# Fitting a helical minibinder to a C40 peptidase

How can a pair of helices grip a surface that mixes aromatic rings and prolines with small polar groups and scattered charges? The site on this C40 family peptidase from Burkholderiales, made largely of loops, poses that problem. Nonpolar patches need covering, while polar groups that give up water need new partners. Every structure and binding effect described here is a computed prediction, not a measurement.

Target sequence: MPVDQSIAAVSGAGIAAKAIEVAGAAAGKPYTWGGKTTAGFDCSGFVSYIFAALFANASASYQMNVAGYKTSTLFEDVEDADKKPGDIVIFPASGGAPNHIGIVLDSVTWIGSQSSTGVKDVKFSNPYWGERTRKIRRPCGLSTVAMNAGRGVLSAATVMA

Starting binder, 77 residues: SRKERARRERIRQLRDVLSDLYIHLGDLYDERRRYRKLIRRGYATKEYIQDLRNVIKVIKKTKALIRKAKRLLREAQ

Each step edits the working design, the best binder so far, and is judged against it. Edited residues always belong to the binder.

## Step 1

What happens with serine in place of Asp27 and tryptophan in place of Glu47? The variant ranks far lower. In the starting design, Asp27 on the first helix rests against target Pro98, and Glu47 on the second forms a salt bridge with target Lys120. Tryptophan cannot supply that charge, but the variant has no reliable placement on the target, so the cause stays open.

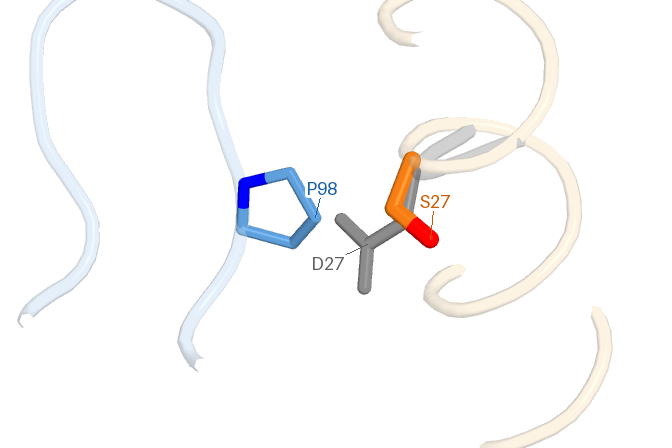
Serine in place of Asp27 near target Pro98, overlaid on the earlier pose, with the old side chain gray, the new one orange and target residues blue. Each close-up shows one of several predicted models, with close polar atoms joined by dashes; only those that persist from model to model count as bonds in the text.

## Step 2

How do leucine in place of Arg41 and lysine in place of Glu47 fare? The modelled interface deteriorates sharply. Arg41 pairs with target Glu131, so these edits remove the binder's half of two salt bridges, and Lys47 would face target Lys120 with a like charge. Electrostatics is a plausible explanation, though the binding geometry is now uncertain.

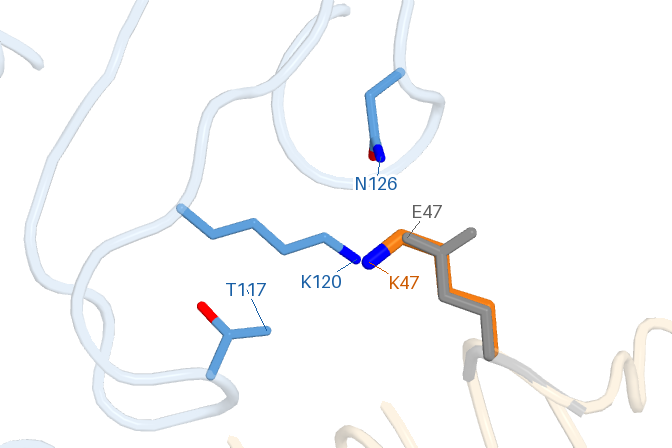
Lysine in place of Glu47, overlaid on the earlier pose, with target Thr117, Lys120 and Asn126.

## Step 3

What about asparagine in place of Asp27, on its own? This edit is predicted to diminish binding greatly, and no dependable pose emerges. The amide is about the size of the carboxylate it replaces, so the old contact with target Pro98 does not explain the drop.

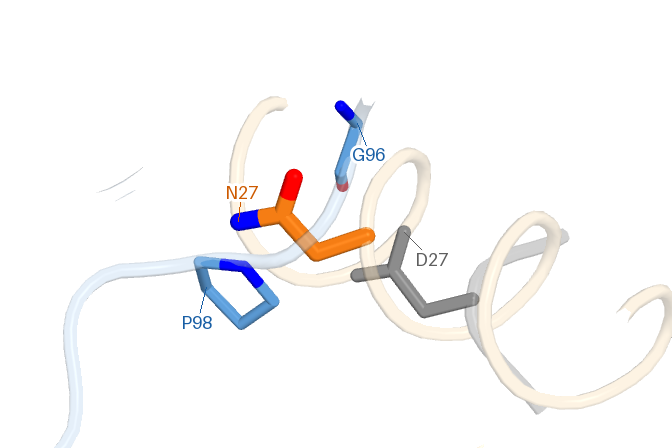
Asparagine in place of Asp27, with target Gly96 and Pro98.

## Step 4

What follows from glutamine in place of Glu31 and serine in place of Glu47? The design ranks much lower. Glu31, on the first helix, lies against target Pro98 and hydrogen-bonds to target Ser115. Glutamine may be a weaker acceptor there, and serine gives up the charge pairing with target Lys120. Without a trustworthy pose, neither idea can be checked.

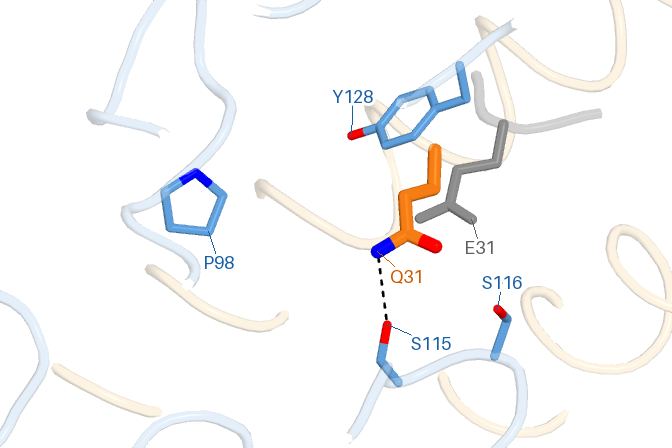
Glutamine in place of Glu31, with target Pro98, Ser115, Ser116 and Tyr128.

## Step 5

Now consider methionine in place of Val17 and serine in place of Asp30: what changes? Predicted binding diminishes. Along the first helix, Val17 touches target Trp33 and Asp30 touches target Gly96. Methionine is longer and more flexible than valine and may fit the ring less neatly, but the variant's position is unresolved and either edit could be responsible.

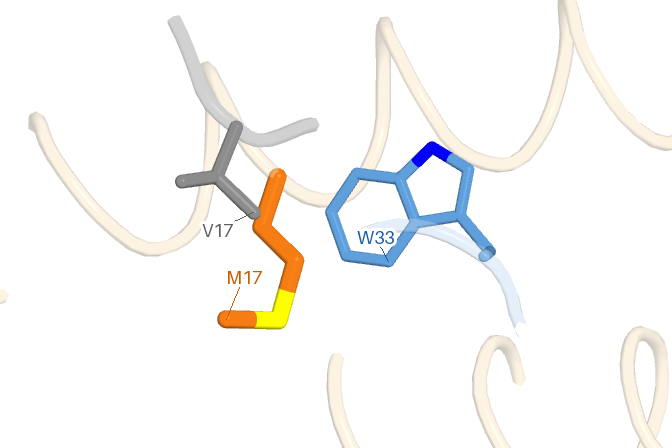
Methionine in place of Val17, with target Trp33.

## Step 6

Where do tyrosine in place of Leu21 and isoleucine in place of Tyr48 lead? The modelled interface deteriorates badly, leaving no credible pose. Leu21 sits against target Trp33, where a larger ring might crowd. Tyr48, on the second helix, hydrogen-bonds to target Asn126, which isoleucine's hydrocarbon side chain cannot do.

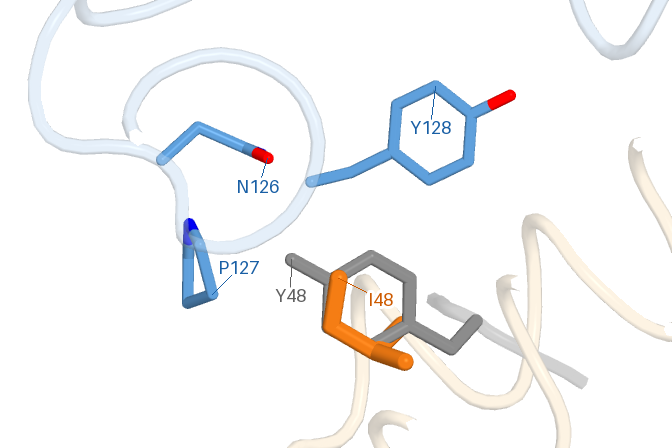
Isoleucine in place of Tyr48, with target Asn126, Pro127 and Tyr128.

## Step 7

What is the effect of aspartate in place of Tyr48 and leucine in place of Asp51? The variant ranks far lower. Aspartate may be too short to reproduce tyrosine's bond to target Asn126, while leucine puts a branched nonpolar group where Asp51 meets target Ser116. The complex is too uncertain to show which matters.

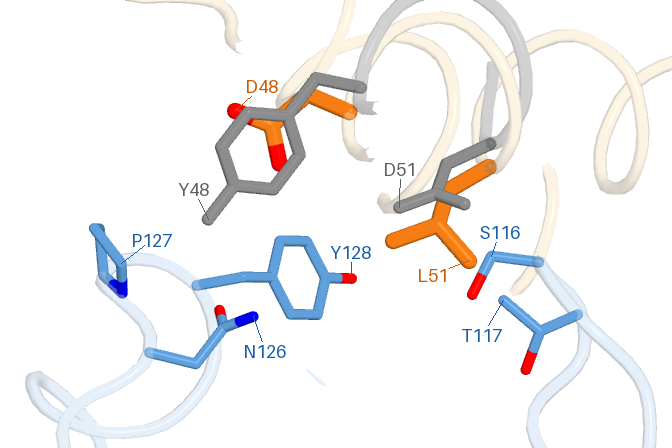
Aspartate in place of Tyr48 and leucine in place of Asp51, overlaid on the earlier pose, with target Ser116, Thr117, Asn126 and Tyr128.

## Step 8

How does the binder respond to threonine in place of Leu21 and methionine in place of Arg41? A large loss of binding is predicted, again without a reliable pose. Threonine offers target Trp33 less nonpolar surface, and methionine cannot balance the charge of target Glu131. Both could contribute. The starting sequence remains the working design.

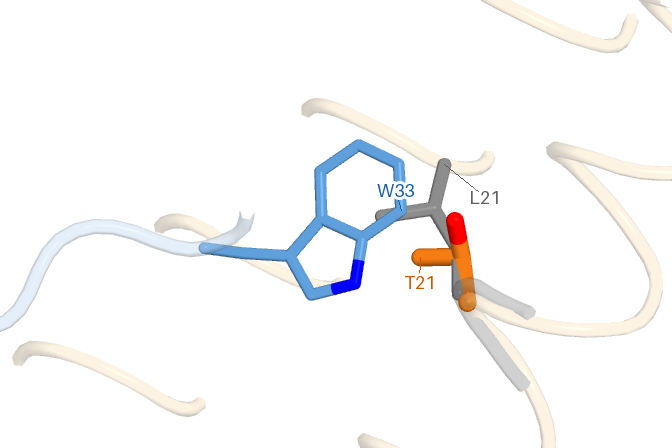
Threonine in place of Leu21, overlaid on the earlier pose, with target Trp33.

## Step 9

What comes of aspartate in place of Glu31 and methionine in place of Asp51? The modelled interface improves, and both edits enter the working design. The shorter acid leaves target Pro98, keeps the hydrogen bond to target Ser115 and adds one to target Tyr128. Met51 extends the packing from target Ser116 to Thr117, perhaps because its flexible chain can follow the surface. The credit cannot be divided between them.

Elsewhere, binder Tyr48 gains contact with target Pro127, while binder Arg34 loses a hydrogen bond to the backbone of target Tyr128. Binder Glu47 also loses its salt bridge to target Lys120, so that pair appears dispensable here.

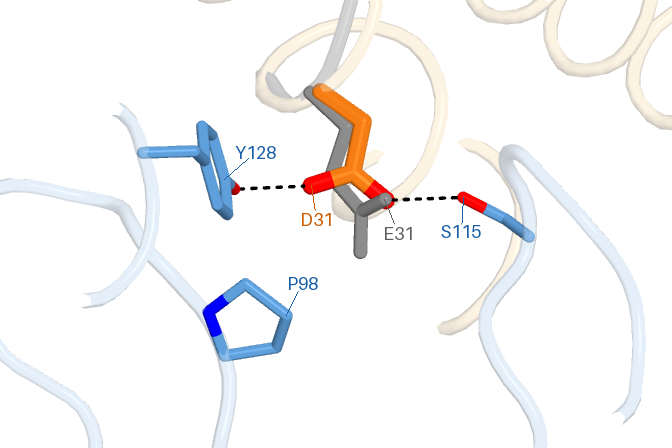
Aspartate in place of Glu31, with target Pro98, Ser115 and Tyr128.

## Step 10

What do asparagine in place of Leu21 and phenylalanine in place of Met51 do? The ranking falls steeply, and the binder's placement becomes uncertain. Asparagine brings a polar amide to the ring of target Trp33, and rigid phenylalanine may not settle against target Ser116 and Thr117 as methionine does.

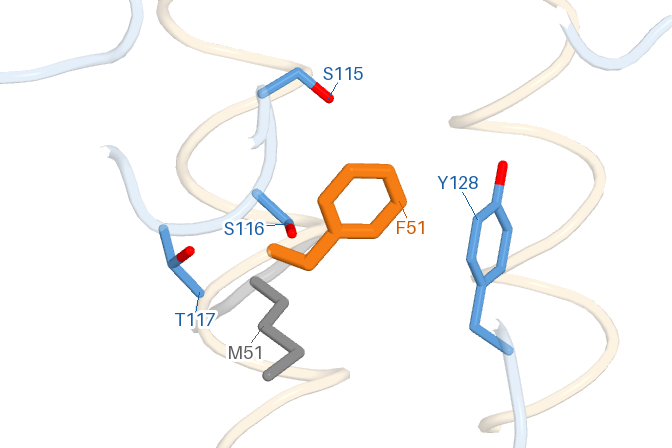
Phenylalanine in place of Met51, overlaid on the earlier pose, with target Ser115, Ser116, Thr117 and Tyr128.

## Step 11

And phenylalanine in place of Leu21, with serine in place of Met51? This pair is predicted to diminish binding severely. Serine probably lacks the reach to cover target Ser116 and Thr117, while phenylalanine changes the shape presented to target Trp33. No pose is firm enough to confirm either explanation.

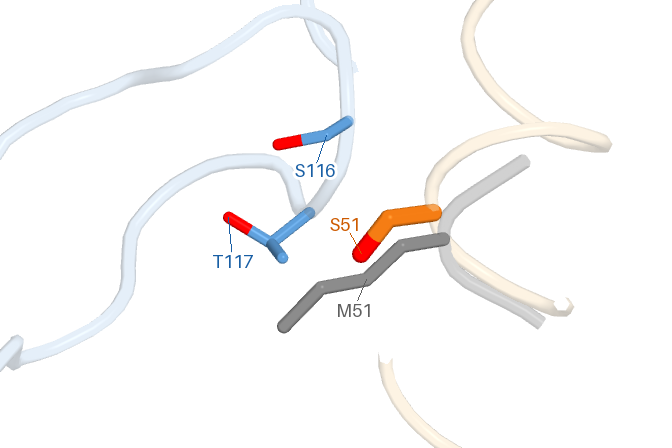
Serine in place of Met51, with target Ser116 and Thr117.

## Step 12

What results from leucine in place of Tyr35? The edit is predicted to boost binding and joins the working design. Tyr35, on the first helix, touches target Ser116 and Tyr128 and hydrogen-bonds to the serine. Leucine keeps only the contact with Tyr128.

The smaller side chain may let the helix reseat: binder Asp27 moves from target Pro98 to pack and hydrogen-bond with target Asn99, and binder Asp30 gains a hydrogen bond to target Ser94. Binder Asp20 and Arg34 leave target Trp33 and Ala97, respectively. Giving up one hydrogen bond can evidently make room for others.

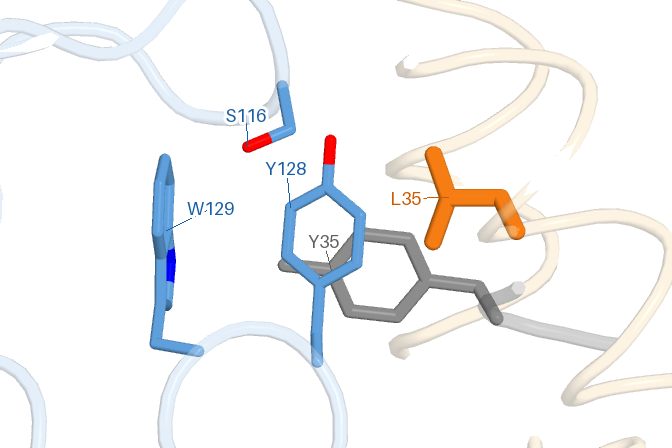
Leucine in place of Tyr35, with target Ser116, Tyr128 and Trp129.

## Step 13

How do glutamate in place of Gln13 and isoleucine in place of Tyr48 compare? The variant ranks lower. Gln13, early in the first helix, lies against target Leu154 and Val159, whereas glutamate finds no lasting contact, perhaps because charge suits those nonpolar neighbours poorly. Isoleucine only grazes target Asn126 and Tyr128, where tyrosine supplies a hydrogen bond and packing.

Binder Glu47 picks up a bond to target Asn126, but binder Asp27, Asp31 and Met51 lose interactions with target Asn99, Ser115 and Thr117, respectively.

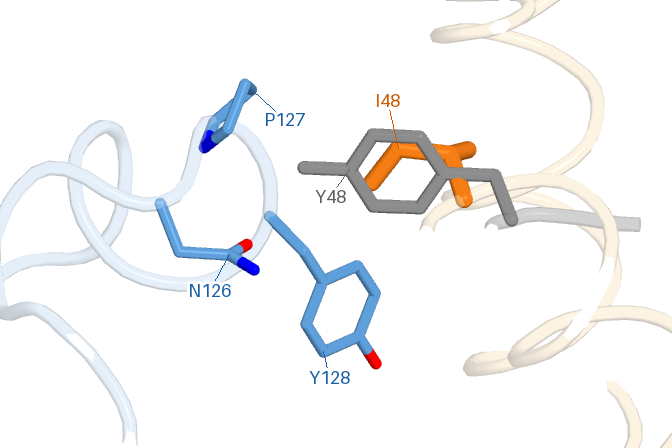
Isoleucine in place of Tyr48, with target Asn126, Pro127 and Tyr128.

## Step 14

What happens with glutamate in place of Arg2 and asparagine in place of Asp27? The design ranks higher, and both edits are carried forward. Position 2 has no stable target contact before or after. Asn27 still touches target Asn99 but lacks aspartate's hydrogen bond, so the contacts do not explain the gain.

The same asparagine edit ranks far lower in step 3. Its effect may depend on the intervening edits, or Glu2 may help indirectly, since negative charge near a helix's start is often stabilizing.

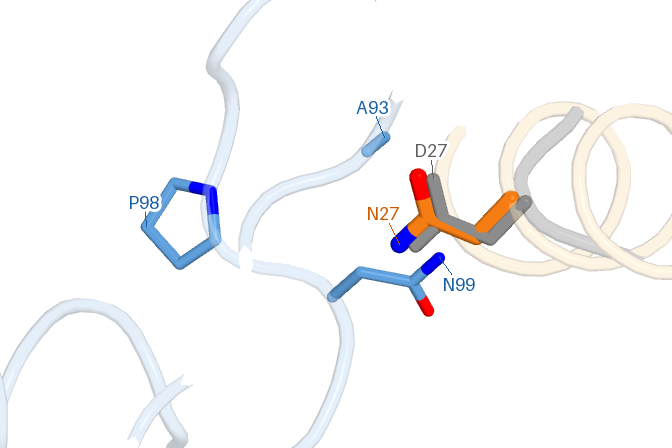
Asparagine in place of Asp27, with target Ala93, Pro98 and Asn99.

## Step 15

What is the effect of phenylalanine in place of both Leu21 and Leu38? The modelled interface deteriorates. Phe21 still meets target Trp33, and Phe38, late in the first helix, keeps leucine's contacts with target Pro127 and Tyr128 while adding Glu131. However, binder Asp31 loses a salt bridge to target Arg132. The extra bulk at either position may disturb that polar pairing.

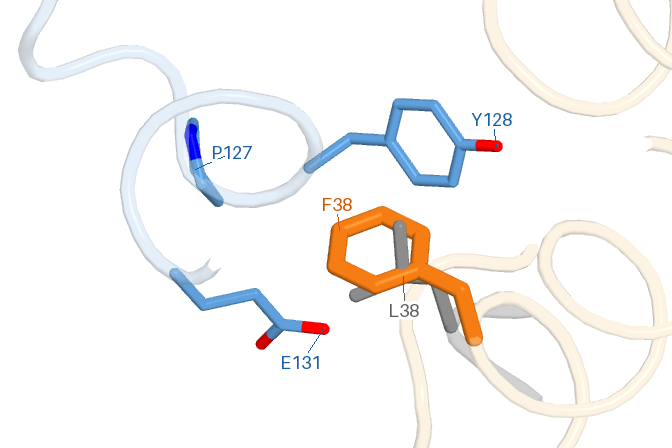
Phenylalanine in place of Leu38, with target Pro127, Tyr128 and Glu131.

## Step 16

What follows from glutamate in place of Arg34? Predicted binding diminishes sharply. Arg34, on the first helix, lies near target Arg132, so reversing its charge might seem to relieve repulsion. Yet it also hydrogen-bonds to target Ser94 and packs against target Tyr128 and Arg132. Glutamate forms no salt bridge and merely brushes target Gly95, Gly96, Ala97 and Tyr128.

Binder Asp30 also loses its hold on target Ala93 and Ser94, while new contacts appear at target Gly96 and Pro98. Arginine's reach and hydrogen bonding apparently outweigh the like charge.

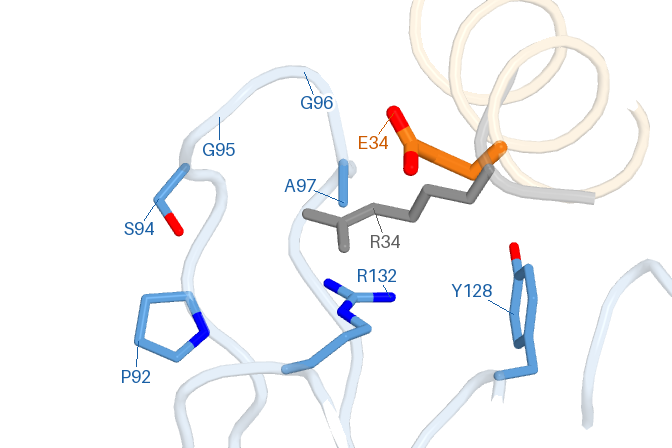
Glutamate in place of Arg34, with target Ser94, Gly95, Gly96, Ala97, Tyr128 and Arg132.

## The resulting design

The overall best is the design from step 14, carrying Glu2, Asn27, Asp31, Leu35 and Met51. It ranks far higher than the start, and its interface is predicted with confidence.

Final binder: SEKERARRERIRQLRDVLSDLYIHLGNLYDDRRRLRKLIRRGYATKEYIQMLRNVIKVIKKTKALIRKAKRLLREAQ

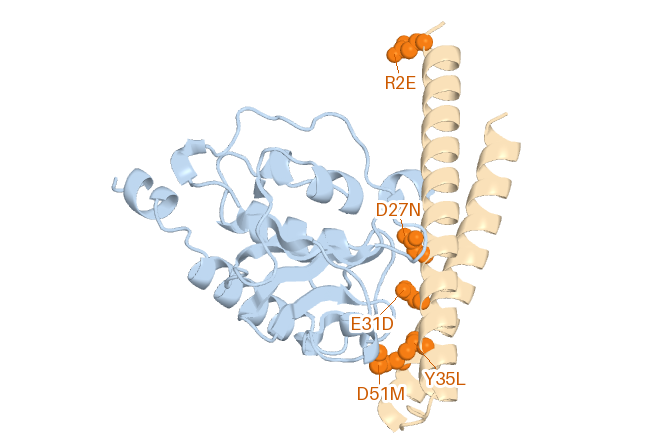
The whole final complex, with the target pale blue, the binder pale orange and side chains that differ from the start as orange spheres.

## What this target wants

The predictions favor two nonpolar patches with a polar network between them. Binder Val17, Leu21, His24 and Leu65 cover target Trp33. Binder Leu35, Leu38, Tyr43 and Tyr48 surround target Pro127 and Tyr128, and flexible Met51 spans target Ser116, Thr117 and Tyr128. Leucine is preferred to tyrosine at binder position 35.

Between the patches, the favored arrangement has binder Asp30, Arg33 and Arg34 hydrogen-bonding to target Ser94, and a short acid at binder position 31 engaging target His100, Ser115 and Arg132. Binder Arg41 pairs with target Glu131, Tyr48 bonds to target Asn126, and Asn54 bonds to the backbone of target Ser116.

The clearest edit to avoid is glutamate at binder position 34, and the choice at position 27 appears to depend on context. Every variant replacing binder Leu21, Arg41 or Tyr48 ranks lower, as do those exchanging Met51 for serine or phenylalanine. Because these all involve paired edits, the predictions favor keeping those residues without showing that any one is essential.